# Fitting a helical minibinder to a HEPN domain

A protein surface that mixes charged side chains with hydrophobic ones poses an awkward problem. A binder has to cover the greasy parts while compensating every polar group it pulls away from water. The target here, a RiboL-PSP-HEPN domain-containing protein from Pseudomonadota, offered such a surface, built from helices and their connecting loops.

Target sequence: MKQKLESYILQIENFNELGKAELIDYFAYFITVVNEEETATSKQLKECFDVLRIEPYSNIPSYLSQKCKRGKGKKFIKKSSGYILERAVELEIQKTLSTGPSKKETSFLLRNLIEDIANSHQRSFLQEAIDCYEIGAKRASIVLAWILTVNHLYEYIFKHKKMEFDSVLAANTDKRIKILKITTIDDFTEIPEGKFIEFCRSSKIITNDVRKILEEKLGTRNSSAHPSAISISELKATEFIQDLIENVVLKYKI

Starting binder, 87 residues: MKREEKKKLKQLYKFLQALFSAYVKSKDKKEKKRIIKIIVKLIEKYFGGDPEIMELAKQLKNSKSEKEQADLMAMIIWLLKEILHEQ

Folding the sequences together gives this model.
Amino acid sequence: MKQKLESYILQIENFNELGKAELIDYFAYFITVVNEEETATSKQLKECFDVLRIEPYSNIPSYLSQKCKRGKGKKFIKKSSGYILERAVELEIQKTLSTGPSKKETSFLLRNLIEDIANSHQRSFLQEAIDCYEIGAKRASIVLAWILTVNHLYEYIFKHKKMEFDSVLAANTDKRIKILKITTIDDFTEIPEGKFIEFCRSSKIITNDVRKILEEKLGTRNSSAHPSAISISELKATEFIQDLIENVVLKYKI
Amino acid sequence: MKREEKKKLKQLYKFLQALFSAYVKSKDKKEKKRIIKIIVKLIEKYFGGDPEIMELAKQLKNSKSEKEQADLMAMIIWLLKEILHEQ
């Protein structure tokens, strides 16, 4: 119970700002929906406060009794063995929890990545991706993070690894690619991104682990940006950005 | 013929990326609306025969939400990148 309850509260937006009465509602949801018990008792609700070392609401039985009364403030239904949430209240909590970690917590994690980047132009571009994430534009944030990462690799290679890349490019047999070497940084855009990753690996500019990450994230970018895509989770967008910055941008420094 | 068309498409793609970046950086709702109008007109002019991109442009034109507008612009940019590399 303790470990499961602690994991559960991480999903609650602004948990530390909630009033003790509101916590009763969320704990009832934990007991009946997350922990799959038939009902929640006042004893079980108090145990949630005790496990988390939070001073409990002063009179949980009174709160439950009052919130069972018919009318505008009704939140609970009395059962023979305890209480359950009204359907509307349960659905409202479910909606709140389905966002995963709060946007404030996720935005904080993403903004910490900005501070790890020394280059001011890259910081500004990552800021754009995070700004999109914060307004709920998760597809935009993924696409921008991908563009940032690929442009970073273009600059890294042009400055530090051009000869290695050109050697592989000159040996290329793919007819879609007409250039034989990189003359300007814009020339990289003549190379399909999948082939670009392949060339980076063949030239040993990137490790095989980084190649696997880039190929996985290219697939995620493609499915996330496709018009038929239905939804993108906030967790997926966060992991996408973190993985690319930590494993590619910070690893291959310009 | 096709080479000249690809060159124009590459220039358009870069311009749309710059407009999208300007949209994201802007704090002026009026400027954001002007950027959206420019993007929609460019898509209508150059991709009027492409149903998938035109549907996104139509949705962008009618969108009221900054969240939706940013996602739609990103999807348009992605599809243009795919067209560039298919040919």
């Amino acid at each position: 119970m303790k470990q499961k309850l602690e994991s559960y509260i991480l999903q609650i937006e602004n948990f530390n700002e909630l009033g003790k009465a509101e916590l009763i509602d969320y704990f009832a949801y934990f007991i009946t929906v997350v922990n799959e018990e038939e009902t929640a008792t006042s004893k079980q609700l108090k145990e949630c406060f005790d496990v988390l070392r939070i001073e409990p609401y002063s009179n949980i039985p009174s709160y439950l009794s009052q919130k069972c009364k018919r009318g505008k403030g009704k939140k609970f239904i009395k059962k023979s063995s305890g209480y359950i949430l009204e359907r509307a209240v349960e659905l409202e909590i479910q909606k709140t929890l389905s966002t995963g970690p709060s946007k404030k917590e996720t935005s904080f994690l993403l903004r910490n990545l900005i501070e790890d980047i020394a280059n001011s132009h890259q910081r500004s571009f990552l800021q754009e991706a995070i700004d999109c994430y914060e307004i709920g534009a998760k597809r935009a944030s993924i696409v921008l993070a991908w563009i940032l990462t690929v442009n970073h690799l273009y600059e890294y290679i042009f400055k530090h690894k051009k000869m290695e890349f050109d050697s592989v490019l000159a040996a290329n047999t793919d007819k879609r690619i007409k250039i034989l070497k990189i003359t300007t940084i814009d020339d990289f855009t003549e190379i399909p991104e999948g082939k670009f990753i392949e060339f980076c690996r063949s030239s040993k500019i990137i490790t095989n682990d980084v190649r696997k990450i880039l190929e996985e994230k290219l697939g995620t970018r493609n499915s996330s940006a496709h018009p038929s895509a239905i939804s993108i989770s906030e967790l997926k967008a966060t992991e996408f950005i973190q993985d690319l910055i930590e494993n590619v941008v910070l690893k291959y420094k310009i | 013929m096709k080479r000249e068309e690809k060159k124009k498409l590459k220039q358009l793609y870069k311009f749309l990326q710059a407009l999208f970046s300007a949209y994201v950086k802007s704090k002026d709702k009026k400027e954001k609306k002007r950027i959206i109008k420019i993007i929609v007109k460019l898509i209508e002019k150059y991709f009027g025969g492409d149903p998938e991109i035109m549907e996104l442009a139509k949705q962008l034109k009618n969108s009221k939400s900054e969240k939706e507008q940013a996602d739609l612009m990103a999807m348009i940019i992605w599809l243009l990148k795919e067209i560039l590399h298919e040919q």

All structures and binding effects described here were computed, and none is an experimental finding. Each step mutated the incumbent, the best design up to that point.

## Helix 4 and the acidic edge

Step 1 introduced K10T/W78E, and predicted affinity fell sharply from that of the starting design. Binder K10 had made a hydrogen bond to target T189 and a salt bridge with E190, while binder W78 had lain against target R221, N222 and A225. The variant could not be placed reliably. Trading a large ring for a carboxylate may have been costly, but the blame could not be divided between the mutations.

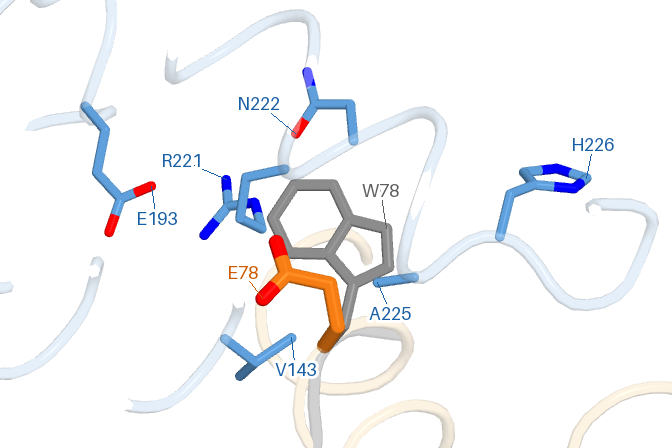
W78E laid onto the earlier pose near target R221, N222 and A225, with the old side chain gray, the new one orange and target residues blue. The close-ups each come from a single predicted structure, whose polar contacts are dashed; a bond that most other predictions lack is treated as absent in the text.

As a result of W78Y in step 2, predicted affinity was gained. Tyrosine kept the tryptophan's partners and added target H226, suggesting that a smaller ring with a polar tip suited this partly polar patch. Elsewhere, binder K81 and Q87 met target E193 and R176, respectively, and binder H85 lost its hydrogen bond to the target T189 backbone. This variant became the incumbent.

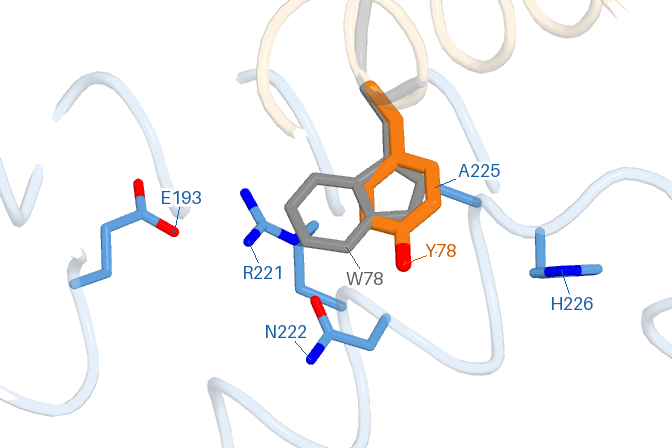
W78Y beside target R221, N222, A225 and H226.

Modelled binding after L84Y, step 3, was stronger. Leucine had found no lasting partner, whereas tyrosine rested against target E190 and hydrogen-bonded to it. That apparently outweighed the loss of a salt bridge from binder K6 to the same glutamate, and of binder K81's packing against target E193. Y84 was kept.

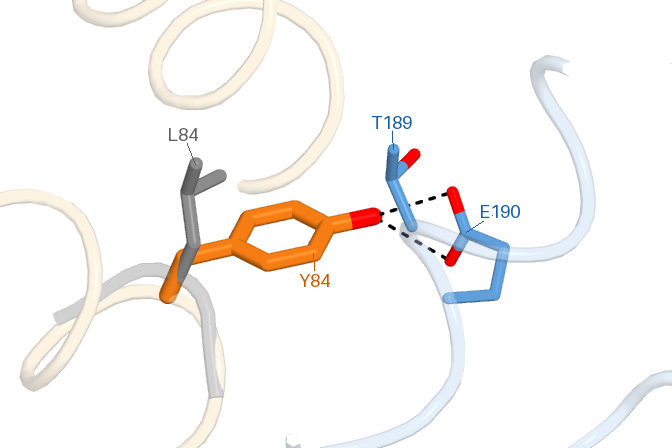
L84Y beside target T189 and E190.

## Helix 1 and the helices around it

In step 4, the S21R variant was predicted to outperform the incumbent, and replaced it. Serine had offered target E128 a hydrogen bond. Arginine formed a salt bridge with that glutamate and lay along both it and target F125, putting its length to use as well as its charge.

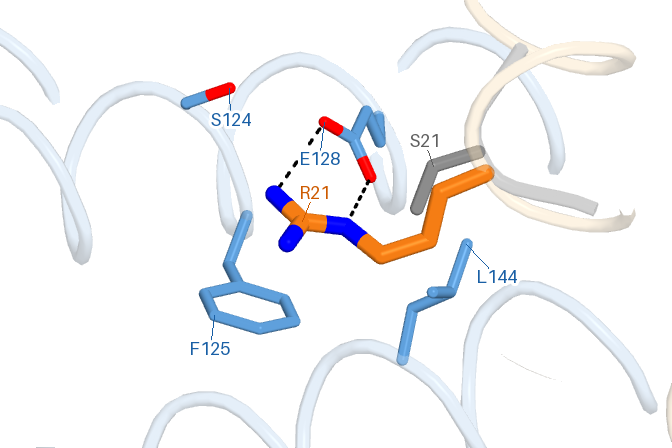
S21R among target S124, F125, E128 and L144.

Following K41A/Q59R in step 5, computed affinity increased, and both mutations were carried forward. These positions, on binder helices 2 and 3, made no consistent target contact before or after, so the contacts did not explain the gain.

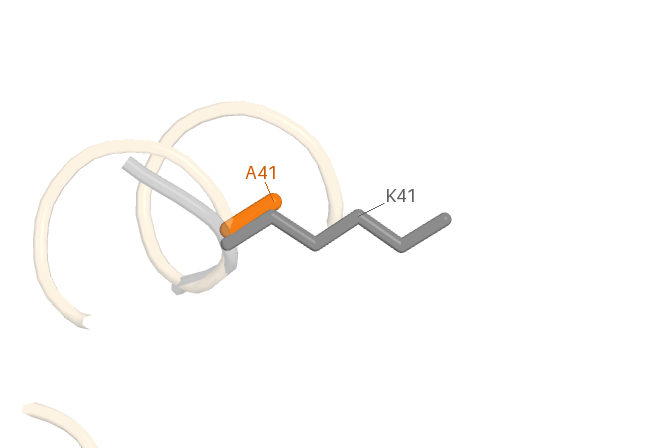
K41A, with no target residue near enough to draw.

Step 6 brought F20Y/E66W/D71Y, and much predicted affinity was lost. Binder F20 had covered target A140 and L144, while binder E66 had only grazed target I135. Binder D71 had sat against target A137 and R139 and hydrogen-bonded to the backbone of R139 and A140. No dependable complex emerged. A bulky tyrosine would struggle to copy the aspartate's backbone bonds, though any of the mutations could have contributed.

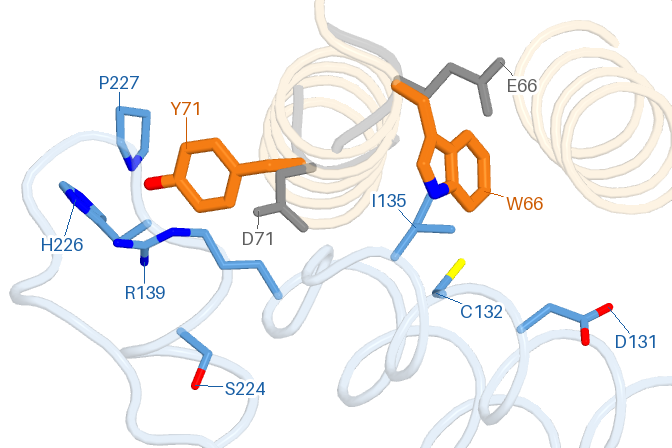
D71Y and E66W laid onto the earlier pose near target C132, I135 and R139.

## The patch around target E128

Predicted binding after R21I in step 7 was far weaker. In the incumbent, R21 hydrogen-bonded to target S124 besides engaging F125 and E128. Isoleucine gave up all of that for target L144, and new packing between binder K10 and target E190 did not compensate.

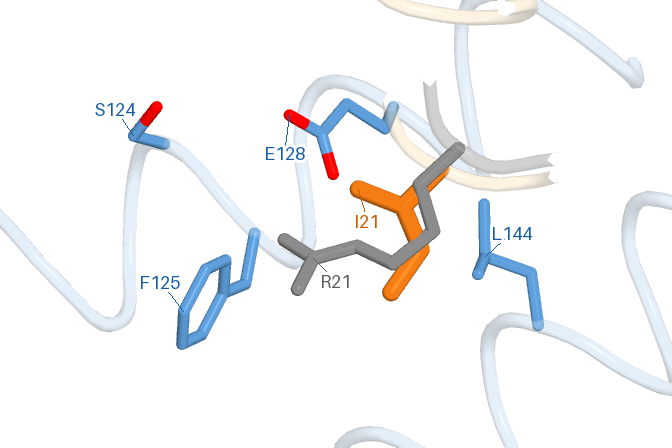
R21I among target S124, F125, E128 and L144.

The R21M variant of step 8 performed far worse than the incumbent in the predictions. Long, flexible methionine reached target F125 and L144, but made neither the hydrogen bond nor the salt bridge. Together with the isoleucine result, this suggested that hydrophobic contact could not replace arginine's polar end.

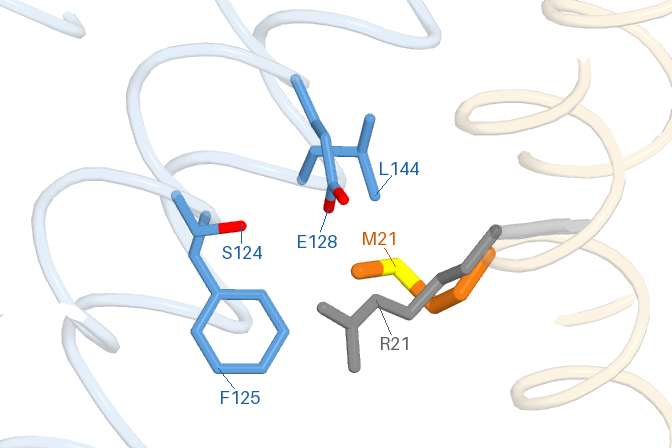
R21M beside target F125, E128 and L144.

With R21V/V24K/H85R in step 9, modelled affinity decreased steeply. Besides removing the arginine, this put a charge where binder V24 had nestled against target E128 and C132, and replaced the binder histidine that lay against target E190 and P192. The binding arrangement was too uncertain to reveal new contacts, and no single cause was isolated.

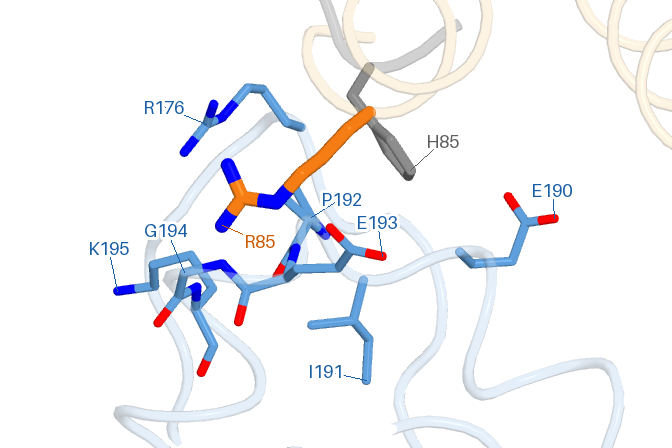
H85R laid onto the earlier pose near target E190, I191 and P192.

## The central faces of helices 4 and 1

As a result of M75F in step 10, a great deal of predicted affinity was lost. Methionine had fitted against target R139 and A225, but with phenylalanine the binder found no convincing position. A rigid ring probably could not follow the path of the flexible chain.

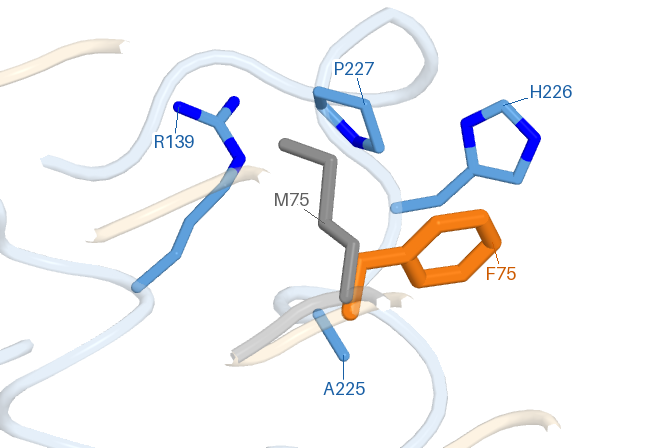
M75F near target R139, A225, H226 and P227.

Computed binding after Q17G/F20I/Y78H, step 11, was weaker. Glycine lost the glutamine's contact with target I147, isoleucine left target A140 and only brushed L144, and histidine no longer reached target H226. Each smaller residue covered less of the target, so the cost may have been shared.

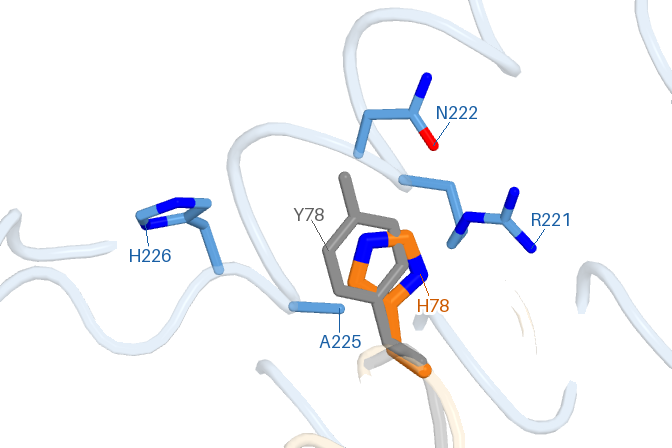
Y78H beside target R221, N222, A225 and H226.

In step 12, the R21K/Y84R/H85L variant was predicted to perform far worse than the incumbent. Lysine retained only target F125, missing E128 despite its positive charge, and binder positions 84 and 85 disengaged. Salt bridges from binder K10 to target D186 and binder K25 to target E128 also vanished, as did binder M75's contact with target A225. The damage could not be pinned on the lysine alone.

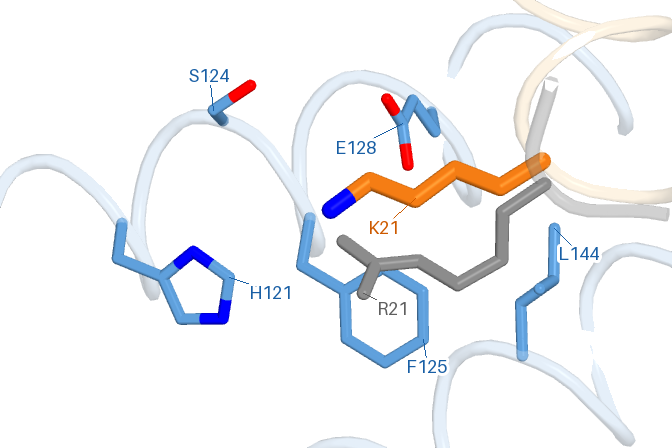
R21K among target S124, F125, E128 and L144.

Following K25R in step 13, predicted affinity increased, giving a new incumbent. Both side chains leaned on target E128 and formed a salt bridge with it. Arginine's broad, flat guanidinium group may have paired better with the carboxylate, but the contacts themselves showed no difference.

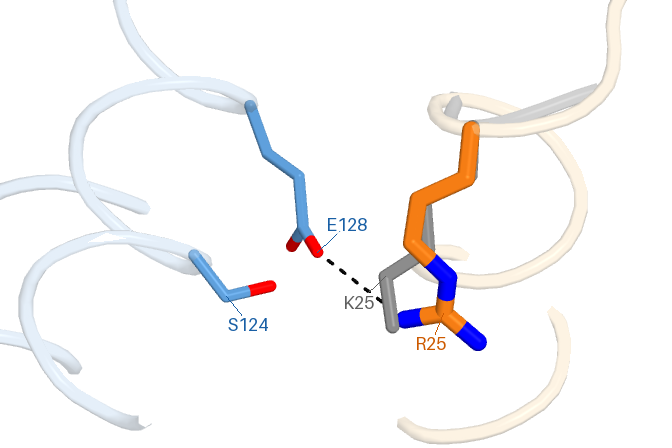
K25R beside target S124 and E128.

With Y13N/V24A/M75Q in step 14, much computed affinity was lost. Binder position 13 gave up its glancing contact with target T189. Alanine kept target E128 but lost C132, and glutamine kept target A225 but lost R139 and P227. Binder E52 also left target P227, while binder K27 gained a salt bridge with target D131. Thinner hydrophobic packing was a plausible cause of the decline.

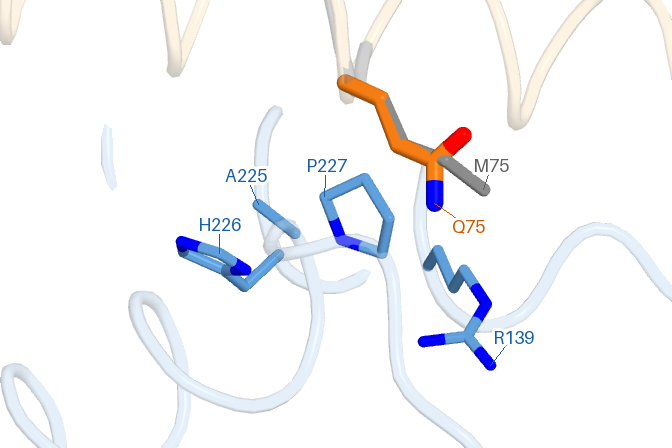
M75Q near target R139, A225 and P227.

## Toward the ends of helix 4

Predicted binding after K81Q in step 15 was about the same. The lysine had no stable target partner by this stage. Glutamine hydrogen-bonded to target E193, and binder K14 met target T189, but the new bond may have merely replaced one to water. The incumbent kept K81.

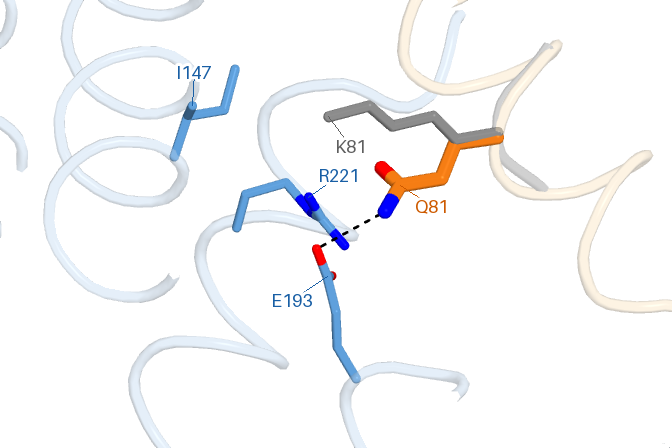
K81Q near target I147, E193 and R221.

The E55D/E66P/K67A variant of step 16 performed better than the incumbent in the predictions and was adopted. Binder position 55 stayed off the target, and proline skimmed target I135 as glutamate had. Alanine kept the contact with target G136 and added A137. A small side chain may have fitted this loop more closely, and proline can suit the start of a helix, but none of these mutations was tested alone.

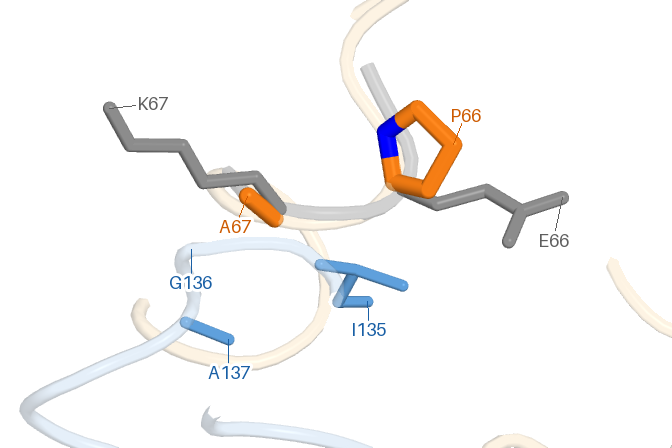
K67A and E66P beside target I135, G136 and A137.

## The whole interface

The best design carried S21R/K25R/K41A/E55D/Q59R/E66P/K67A/W78Y/L84Y. It was predicted to bind far better than the starting design, with a confidently modelled interface.

Final sequence: MKREEKKKLKQLYKFLQALFRAYVRSKDKKEKKRIIKIIVALIEKYFGGDPEIMDLAKRLKNSKSPAEQADLMAMIIYLLKEIYHEQ

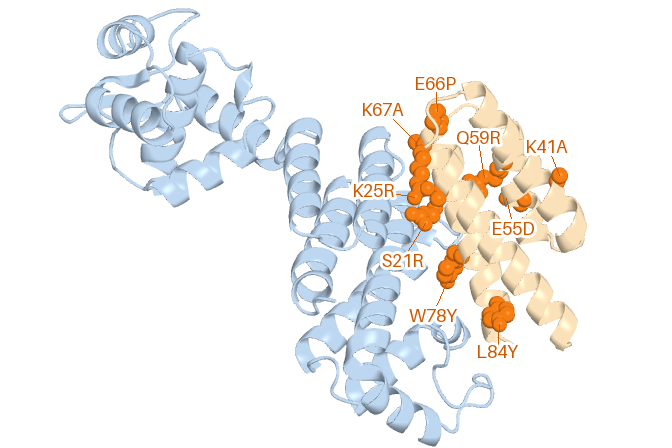
The final complex, with the target pale blue, the binder pale orange and side chains that differ from the start as orange spheres.

On binder helix 1, the predictions favored arginines at 21 and 25, both paired with target E128. Beside them, binder F20 and V24 supplied hydrophobic packing, while binder K10 and K14 met the target's acidic edge around D186.

On binder helix 4, they favored tyrosine at 78, against target R221, N222, A225 and H226, and another at 84, bonded to target E190. Flexible methionine was preferred at binder position 75. The best design also used its D71 and H85 to hydrogen-bond to the target backbone and its small A67 to meet the target loop at G136, although these positions were only varied alongside others.

The clearest things to avoid in the binder were hydrophobic replacements for R21 and phenylalanine at 75. With less certainty, the combined mutations argued against an acid at 78, a bulky ring at 71, and smaller side chains at 17, 20 and 24. Overall, the predictions favored side chains that lay closely against this target while offering its polar groups a partner.